# Substitutions in a minibinder against thioredoxin-dependent peroxiredoxin

The target is a thioredoxin-dependent peroxiredoxin from Actinomycetes.

Target sequence: MLEAGSPAPQLVLEDTDGQTVRLPDHHAVLLYFMRSTTCPVCRRHVRALAEDAATFEAAGVRVLIAVPEDRATAAAWRAEHGIPFPVLTGRRDTPHELVGLSRTVFGALQRSGSILVDARGVVRHAHSAALPTGSYDRAGIAAAVAALGAPA

Starting binder sequence: NLNSMSYREKRREFMRYVKKDMKEMVDYFAEEDGVEFELKFKPEKGYVVIISKDEEDWEYYFRNFKDEARRIQREAGFPEELFEDLRIEFLFRN

Modelled complex:
């Protein structure tokens, strides 16, 4: 389980064009681990991220979406719904496996979560579905992003 | 051994798995989506009622519950007719 204050895990993922994405990468990154491309609740969360995009950009935070499906599925989903962020898939393991987000109900249902990693590769926010705010902690993400831009 | 069981015995066993997994799914959806479901089971009839306060995305949730019952049938090797005879009803209450 990732925790704020910990070094971010080293991740080697792929975008929907098949280009390798290595994280951390010296940029502040908000990585949303979406549970499924077929989930309408997940799409609403991505829409909320898009509504906040100007805030993230002003703080120098890139938004990346990680999905558990394969690249072809991720690409089709991104195009179909006009997703304005890069969508990432795993190479051998899913992005969720690489960060320890489990599956439940005999592997049928994927847990979701989010992490904010600063430019130095330190986790500044980590959230999973076990918290009272559900799978997407919009207020906590906003607070963590604001903390990045606040005067030292 | 399923081969030695009557249809009624197989249905009872199938419904035992269905009940267990659907209860876990309710917990999952409460944690992930903040949506609460109440389940009522009538195993002797192969019948499940899913009760929700909220109609939003109900078809998505219904499909997930039904898909899990199908997965159980296939992976545990239950006869296909047990899934075909399974009734799942989705109701809304305020």
């Amino acid at each position: 389980m990732l925790e704020a204050g910990s070094p971010a895990p080293q991740l080697v993922l792929e975008d929907t064009d098949g280009q390798t994405v290595r994280l951390p990468d010296h940029h502040a990154v908000l990585l949303y681990f979406m549970r499924s491309t077929t989930c309408p609740v997940c799409r609403r969360h991505v829409r909320a991220l898009a509504e906040d995009a100007a805030t993230f950009e002003a703080a120098g935070v890139r938004v990346l979406i990680a999905v558990p499906e394969d690249r072809a599925t991720a690409a089709a989903w991104r195009a179909e719904h006009g997703i304005p962020f890069p969508v990432l898939t795993g190479r051998r393991d899913t992005p969720h496996e690489l960060v320890g987000l489990s599956r439940t109900v005999f592997g049928a249902l994927q847990r979701s979560g989010s992490i904010l990693v600063d430019a130095r590769g330190v986790v500044r926010h980590a959230h999973s579905a076990a918290l009272p705010t559900g799978s997407y902690d919009r207020a906590g993400i906003a607070a963590a992003v604001a903390a990045l831009g606040a005067p030292a | 051994n399923l081969n030695s069981m009557s249809y009624r015995e197989k249905r009872r066993e199938f419904m035992r798995y269905v009940k267990k997994d659907m209860k876990e799914m309710v917990d999952y959806f409460a944690e992930e989506d903040g949506v609460e479901f109440e389940l009522k089971f009538k195993p002797e009839k192969g019948y499940v009622v899913i009760i929700s306060k909220d109609e939003e995305d109900w078809e998505y949730y219904f499909r997930n519950f039904k898909d899990e019952a199908r997965r159980i049938q296939r992976e545990a090797g239950f006869p296909e007719e047990l899934f075909e005879d399974l009734r799942i009803e989705f109701l809304f209450r305020n």

All structures and binding outcomes here are computed predictions, and none comes from an experiment.

## Round 1: tyrosine in place of Asp21, asparagine in place of Tyr60

Asp21, in the binder's first helix, rests against target Val105 and Phe106. Tyr60, in its second helix, hydrogen-bonds to target Arg35 and covers Cys39 and Pro40.

Together the substitutions are predicted to weaken binding, and the starting design stays. The variant cannot be placed reliably, so losing the Tyr60 contacts is only a possible cause.

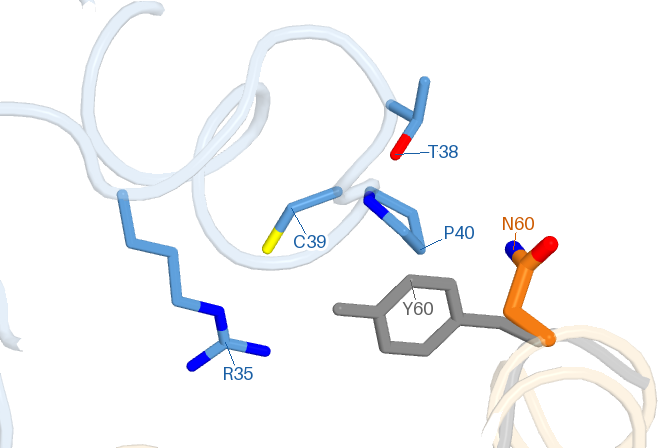
Asparagine (orange) in place of Tyr60 (gray), overlaid on the earlier pose, with target Arg35, Thr38, Cys39 and Pro40 in blue. Only one of the repeated predictions is pictured each time, with dashes for its possible hydrogen bonds; the text counts only contacts that most of the models share.

## Round 2: aspartate in place of Glu31, lysine in place of Glu32

In the binder's first helix, Glu31 forms a salt bridge with target Arg111. Its neighbor Glu32 pairs with target Arg35, touches Ala129 and hydrogen-bonds to Ser112 and Ser135.

Predicted affinity falls sharply, and both are dropped. No dependable pose emerges, but lysine plausibly repels Arg35, and the shorter aspartate may reach Arg111 poorly.

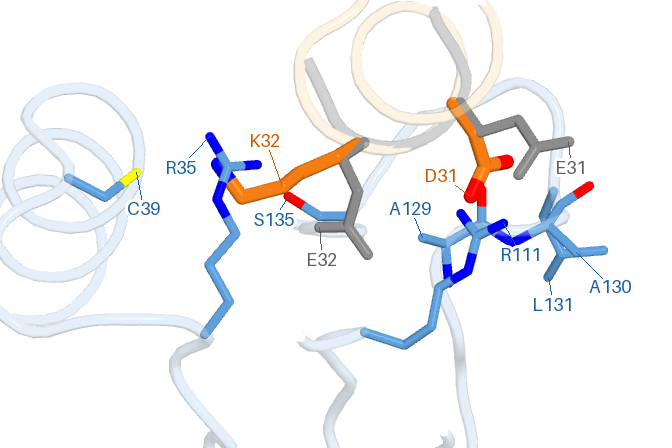
Aspartate in place of Glu31 and lysine in place of Glu32, overlaid on the earlier pose near target Arg35, Arg111 and Ser135.

## Round 3: valine in place of Glu24

Glu24, in the binder's first helix, only grazes target Val105.

Predicted binding is essentially unchanged, and glutamate stays. Valine brushes target Thr104 and Val105, while binder Glu56 gains packing against target Arg44. Position 24 seems too peripheral for this exchange to matter.

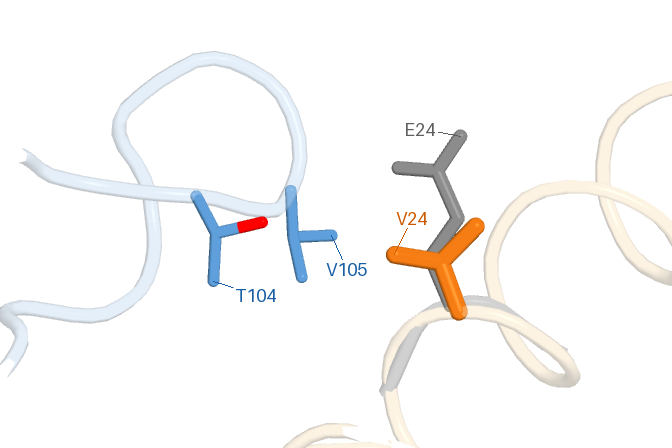
Valine in place of Glu24, beside target Thr104 and Val105.

## Round 4: phenylalanine in place of Tyr28

Tyr28, in the binder's first helix, sits among target Arg35, Thr104, Leu109, Gln110 and Arg111, hydrogen-bonding to Arg35 and the Gln110 backbone.

The variant is expected to be a much stronger binder and becomes the best design so far. Phenylalanine keeps the packing without the hydrogen bonds, and binder Phe29 now meets target Leu109. Burying a hydroxyl means stripping away its water, and here the bonds it makes probably fail to repay that cost.

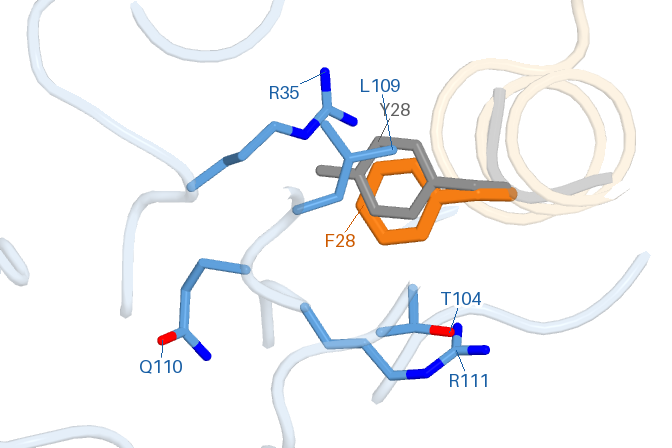
Phenylalanine in place of Tyr28, among target Arg35, Thr104, Leu109, Gln110 and Arg111.

## Round 5: histidine in place of Asp21, lysine in place of Ala30

Binder Asp21 lies against target Val105 and Phe106, while Ala30, further along the same helix, just reaches target Leu131.

Predicted affinity rises, and both substitutions carry forward. His21 contacts target Phe106, and Lys30 finds no lasting partner. Binder Lys20 and Glu24 gain packing on the same target loop, while binder Phe28, Glu68 and Arg71 lose some. A ring may suit Phe106 better than a carboxylate does, though neither substitution is tested alone.

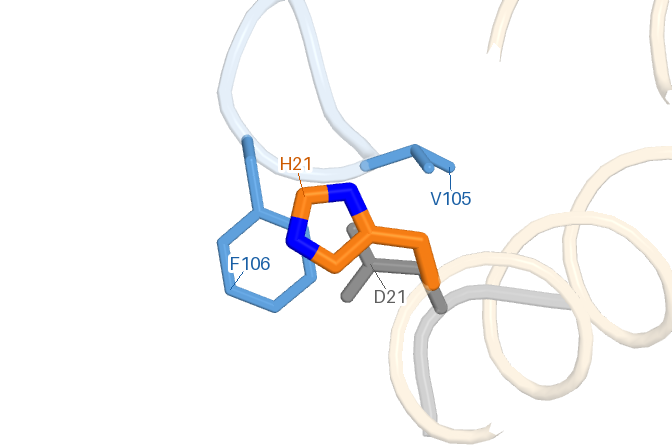
Histidine in place of Asp21, beside target Val105 and Phe106.

## Round 6: asparagine in place of Asp33

Asp33, in the binder's first helix, forms a salt bridge with target Arg35 and touches Val41.

This substitution is predicted to be severely damaging, so aspartate stays. The model settles on no clear pose. Because asparagine has nearly the same size but is neutral, the negative charge beside Arg35 is probably what matters.

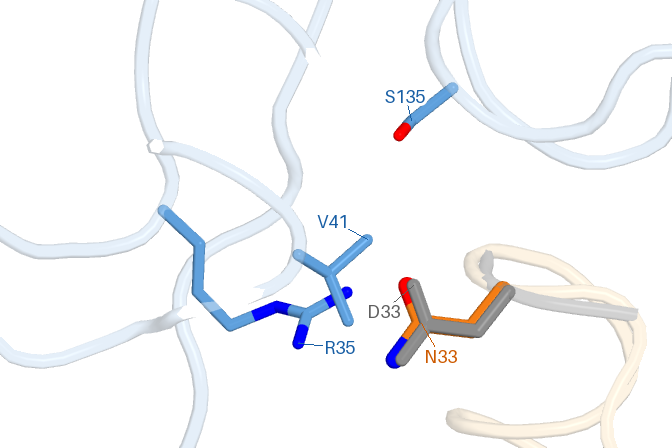
Asparagine in place of Asp33, overlaid on the earlier pose near target Arg35, Val41 and Ser135.

## Round 7: leucine in place of Glu24, methionine in place of Phe28

Binder Glu24 now touches target Val105 and Phe106, and binder Phe28 nestles against target Arg35, Leu109, Gln110 and Arg111.

Predicted binding is greatly reduced, and neither is kept. Leu24 retains the glutamate's partners. Met28 meets Arg35, Thr104 and Leu109 but loses Gln110 and Arg111, while binder Phe29 gains Arg35. A flexible chain likely fills this site less well than a flat ring, although leucine may share the blame.

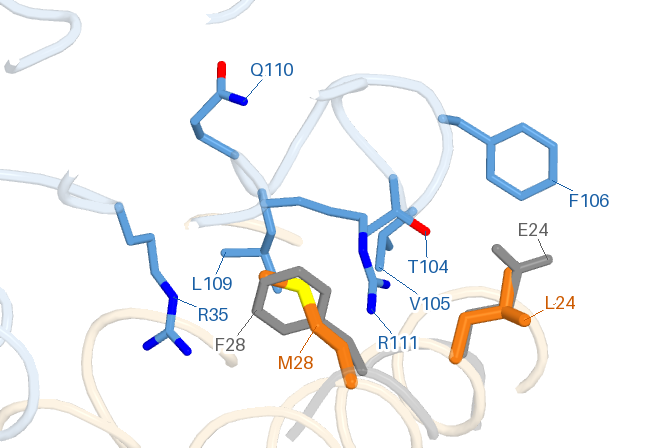
Leucine in place of Glu24 and methionine in place of Phe28, with target Arg35, Val105, Phe106, Leu109, Gln110 and Arg111.

## Round 8: alanine in place of Lys30, leucine in place of Glu68

Binder Lys30 has no stable contact with the target. Glu68, in the binder's second helix, skims target Val105 and Ala108.

The pair is predicted to strengthen binding and joins the best design so far. The restored Ala30 grazes target Leu131, and Leu68 packs against Val105. Binder Phe28 adds target Thr104 and Val105, and binder Arg71 trades a hydrogen bond to the Val105 backbone for packing on target Phe106, which binder Lys20 and Glu24 release. A nonpolar partner for Val105 is the likely benefit, but the substitutions are not separated.

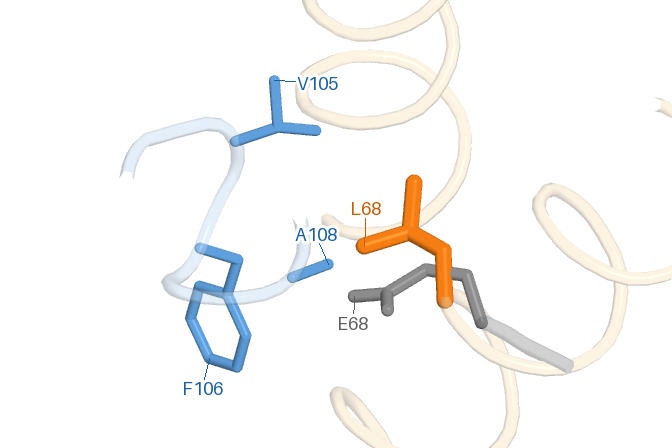
Leucine in place of Glu68, beside target Val105, Phe106 and Ala108.

## Round 9: histidine in place of Glu31, leucine in place of Asp33

Binder Glu31 and Asp33 pair with target Arg111 and Arg35, respectively, and Asp33 also touches target Val41.

Predicted affinity falls steeply, so both acids remain. There is no trustworthy pose to inspect, but the result fits round 6, which also removes the charge at position 33.

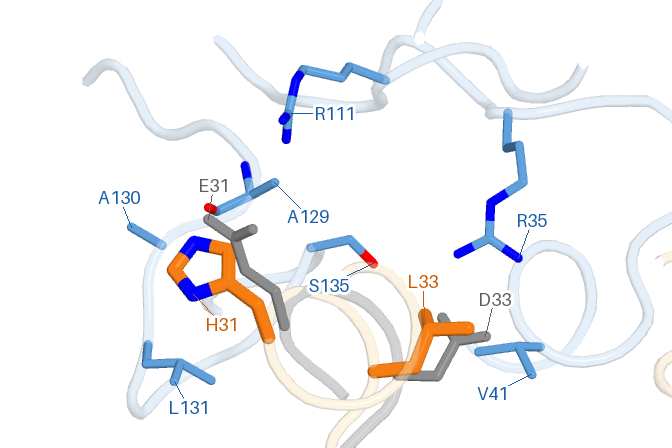
Histidine in place of Glu31 and leucine in place of Asp33, overlaid on the earlier pose near target Arg35, Val41 and Arg111.

## Round 10: lysine in place of Glu84, glutamate in place of Asp85

Both residues lie in the binder's third helix and make no persistent contact with the target.

The substitutions are predicted to be tolerated, without gain, and are not adopted. The new side chains also stay clear of the target, which probably explains why even a charge reversal has little effect.

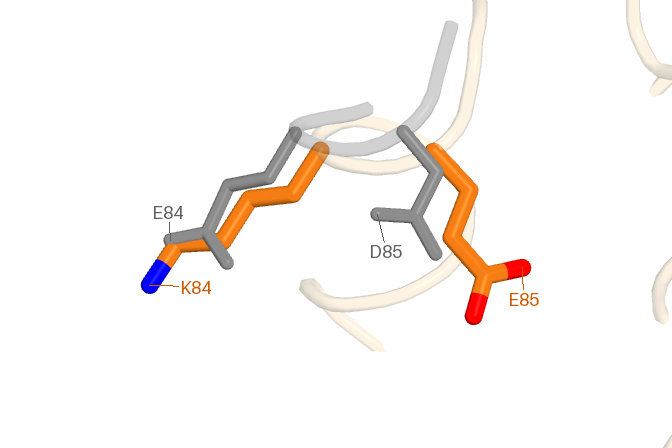
Lysine in place of Glu84 and glutamate in place of Asp85, with no target residue near enough to draw.

## Round 11: glutamine in place of Tyr60

Binder Tyr60 hydrogen-bonds to target Arg35 and lies across Thr38, Cys39 and Pro40.

The variant is expected to be a weaker binder and is set aside. Gln60 keeps only Pro40, binder Phe28 loses some packing, and binder Glu31 loses its salt bridge. Glutamine appears too small to span this patch, and the effect seems to spread to the first helix.

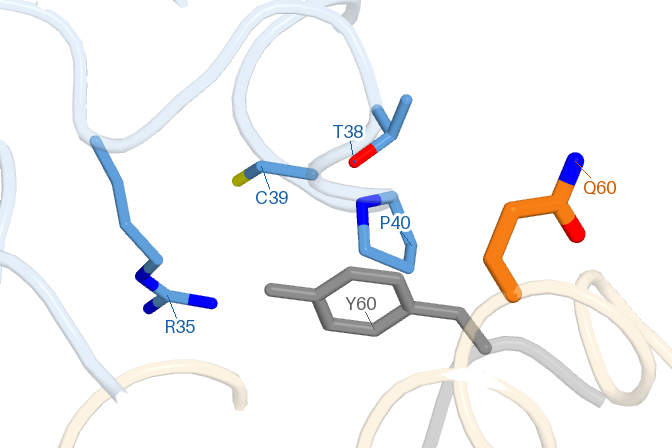
Glutamine in place of Tyr60, beside target Arg35, Thr38, Cys39 and Pro40.

## Round 12: lysine in place of Glu32, aspartate in place of Glu56

Binder Glu32 links target Arg35, Ser112, Ala129 and Ser135. Glu56, in a binder loop, forms a salt bridge with target Arg44.

Predicted binding is reduced, and both glutamates stay. Lys32 holds only Ala129, through packing and a hydrogen bond to its backbone. Asp56 has no steady partner, and binder Phe28 loses packing. Either broken salt bridge could account for the decline.

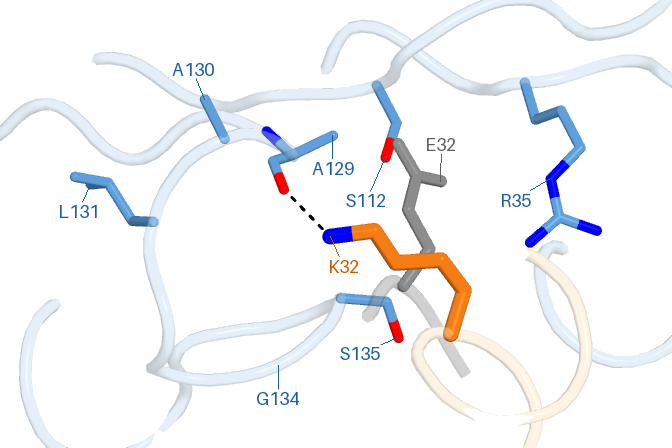
Lysine in place of Glu32, near target Arg35, Ser112, Ala129 and Ser135.

## Round 13: lysine in place of Phe29, methionine in place of Ala30

In the binder's first helix, Phe29 leans on target Arg35 and Leu109, while Ala30 lightly touches target Leu131.

The combination is predicted to weaken binding greatly and is discarded. Its pose is uncertain. Lysine would remove an aromatic surface and put positive charge near Arg35, a plausible cause, though methionine's bulk may contribute.

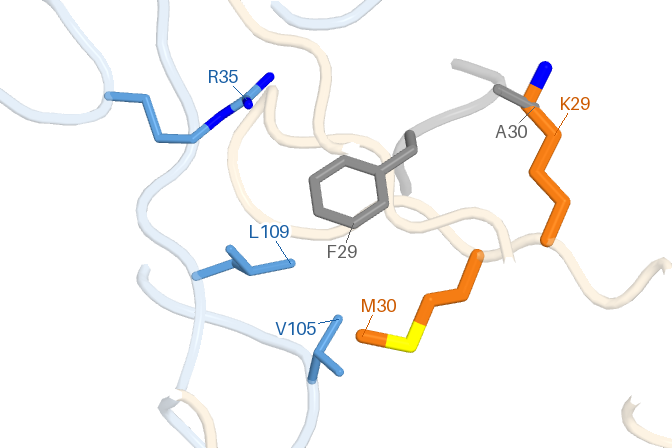
Lysine in place of Phe29 and methionine in place of Ala30, overlaid on the earlier pose near target Arg35, Val105 and Leu109.

## Round 14: glutamate in place of Met25, histidine in place of Leu68

Binder Met25 and Leu68 meet target Val105 from the first and second helices, and Met25 also touches target Leu109.

Predicted affinity falls, and neither substitution is retained. Glu25 keeps only Leu109, His68 shifts to target Ala108, and binder Glu24 and Phe28 also lose Val105. Polar side chains probably make a poor enclosure for this valine.

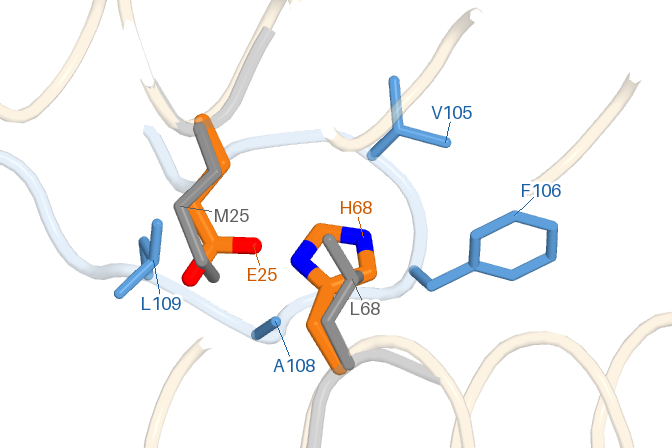
Glutamate in place of Met25 and histidine in place of Leu68, with target Val105, Phe106, Ala108 and Leu109.

## Round 15: leucine in place of Glu24, valine in place of Asp57

Binder Glu24 touches target Val105. Asp57, in a binder loop, rests on target Pro40 and forms a salt bridge with Arg44.

A far weaker binder is expected, and the pair is dropped. No convincing pose results. Since position 24 tolerates valine, the lost Asp57 salt bridge is a reasonable suspect, but Leu24 also features in round 7 and cannot be cleared.

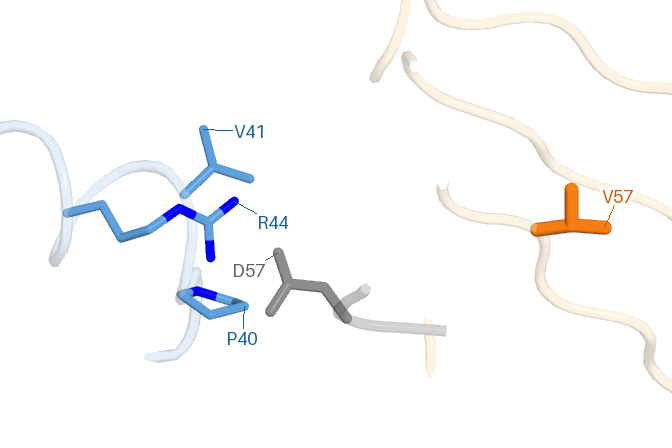
Valine in place of Asp57, overlaid on the earlier pose near target Pro40, Val41 and Arg44.

## Round 16: valine in place of His21

Binder His21 lies against target Phe106.

Predicted affinity holds roughly level, and histidine stays. Valine touches both Val105 and Phe106 on the target, suggesting that an uncharged packing surface is enough here and a ring is unnecessary.

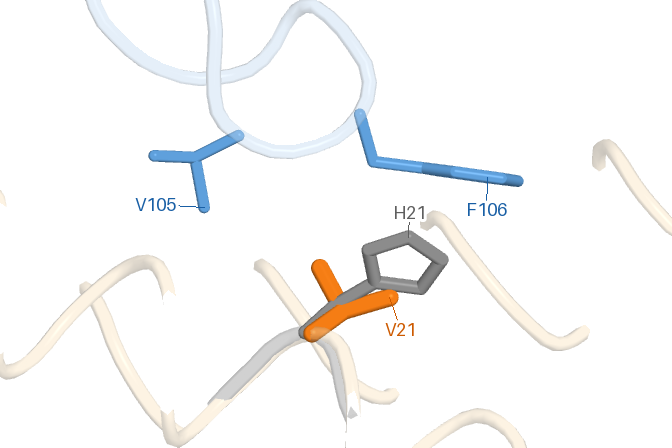
Valine in place of His21, beside target Val105 and Phe106.

## Round 17: leucine in place of Tyr60

Binder Tyr60 spans target Thr38, Cys39 and Pro40 and hydrogen-bonds to Arg35.

Leucine is predicted to be damaging, so tyrosine stays. Leu60 reaches only Pro40, which binder Tyr61 now also touches, and binder Phe28 loses target Val105, Gln110 and Arg111. With polar glutamine and nonpolar leucine both falling short, the site likely needs tyrosine's ring, its hydroxyl or both.

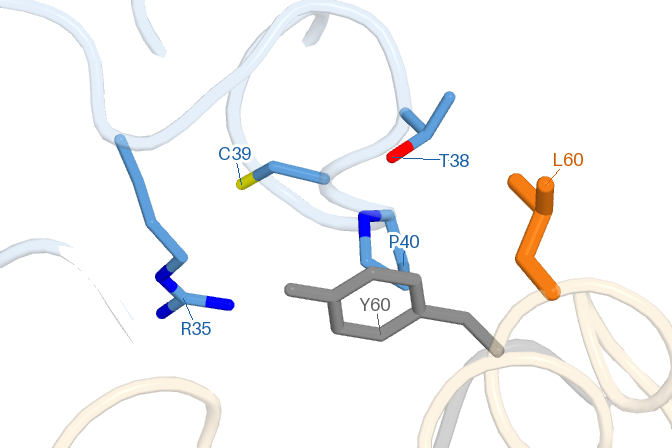
Leucine in place of Tyr60, beside target Arg35, Thr38, Cys39 and Pro40.

## The resulting design and the target's preferences

The best design overall comes from round 8 and is predicted to bind far more strongly than the start. It carries histidine in place of Asp21, phenylalanine in place of Tyr28 and leucine in place of Glu68.

Final binder sequence: NLNSMSYREKRREFMRYVKKHMKEMVDFFAEEDGVEFELKFKPEKGYVVIISKDEEDWEYYFRNFKDLARRIQREAGFPEELFEDLRIEFLFRN

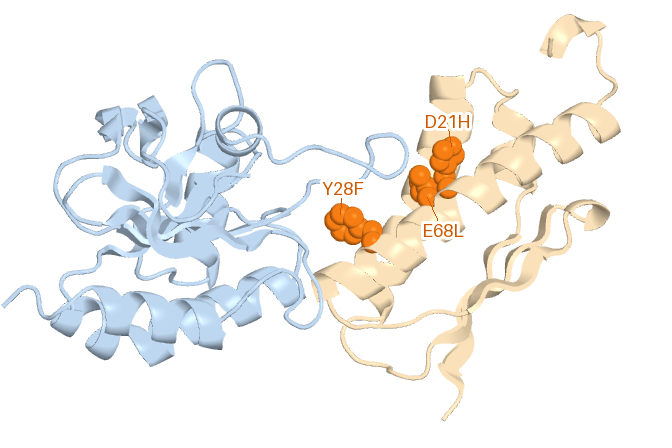
The final complex, with the target pale blue, the binder pale orange and side chains that differ from the start as orange spheres.

The predictions favor a largely nonpolar face against the target loop from Thr104 to Arg111. On the binder, that means phenylalanine at 28, hydrophobic side chains at 25, 29 and 68, and histidine or valine at 21. Binder Tyr17, Arg71, Ile72 and Glu75 also surround target Phe106, but are untested.

They also favor acids facing the target's arginines: binder Glu32 and Asp33 for Arg35, Glu31 for Arg111, and Glu56 and Asp57 for Arg44. The evidence is firmest for Asp33, the only one changed alone. Tyrosine is preferred at binder position 60, where it links target Arg35 to the patch around Pro40.

Binder positions 84 and 85 appear permissive, and 24 accepts valine. The predictions argue against a hydroxyl on the ring at 28, smaller side chains at 60 and a neutral residue at 33. On the weaker evidence of paired substitutions, they also disfavor polar residues at 25 and 68 and positive charge near target Arg35.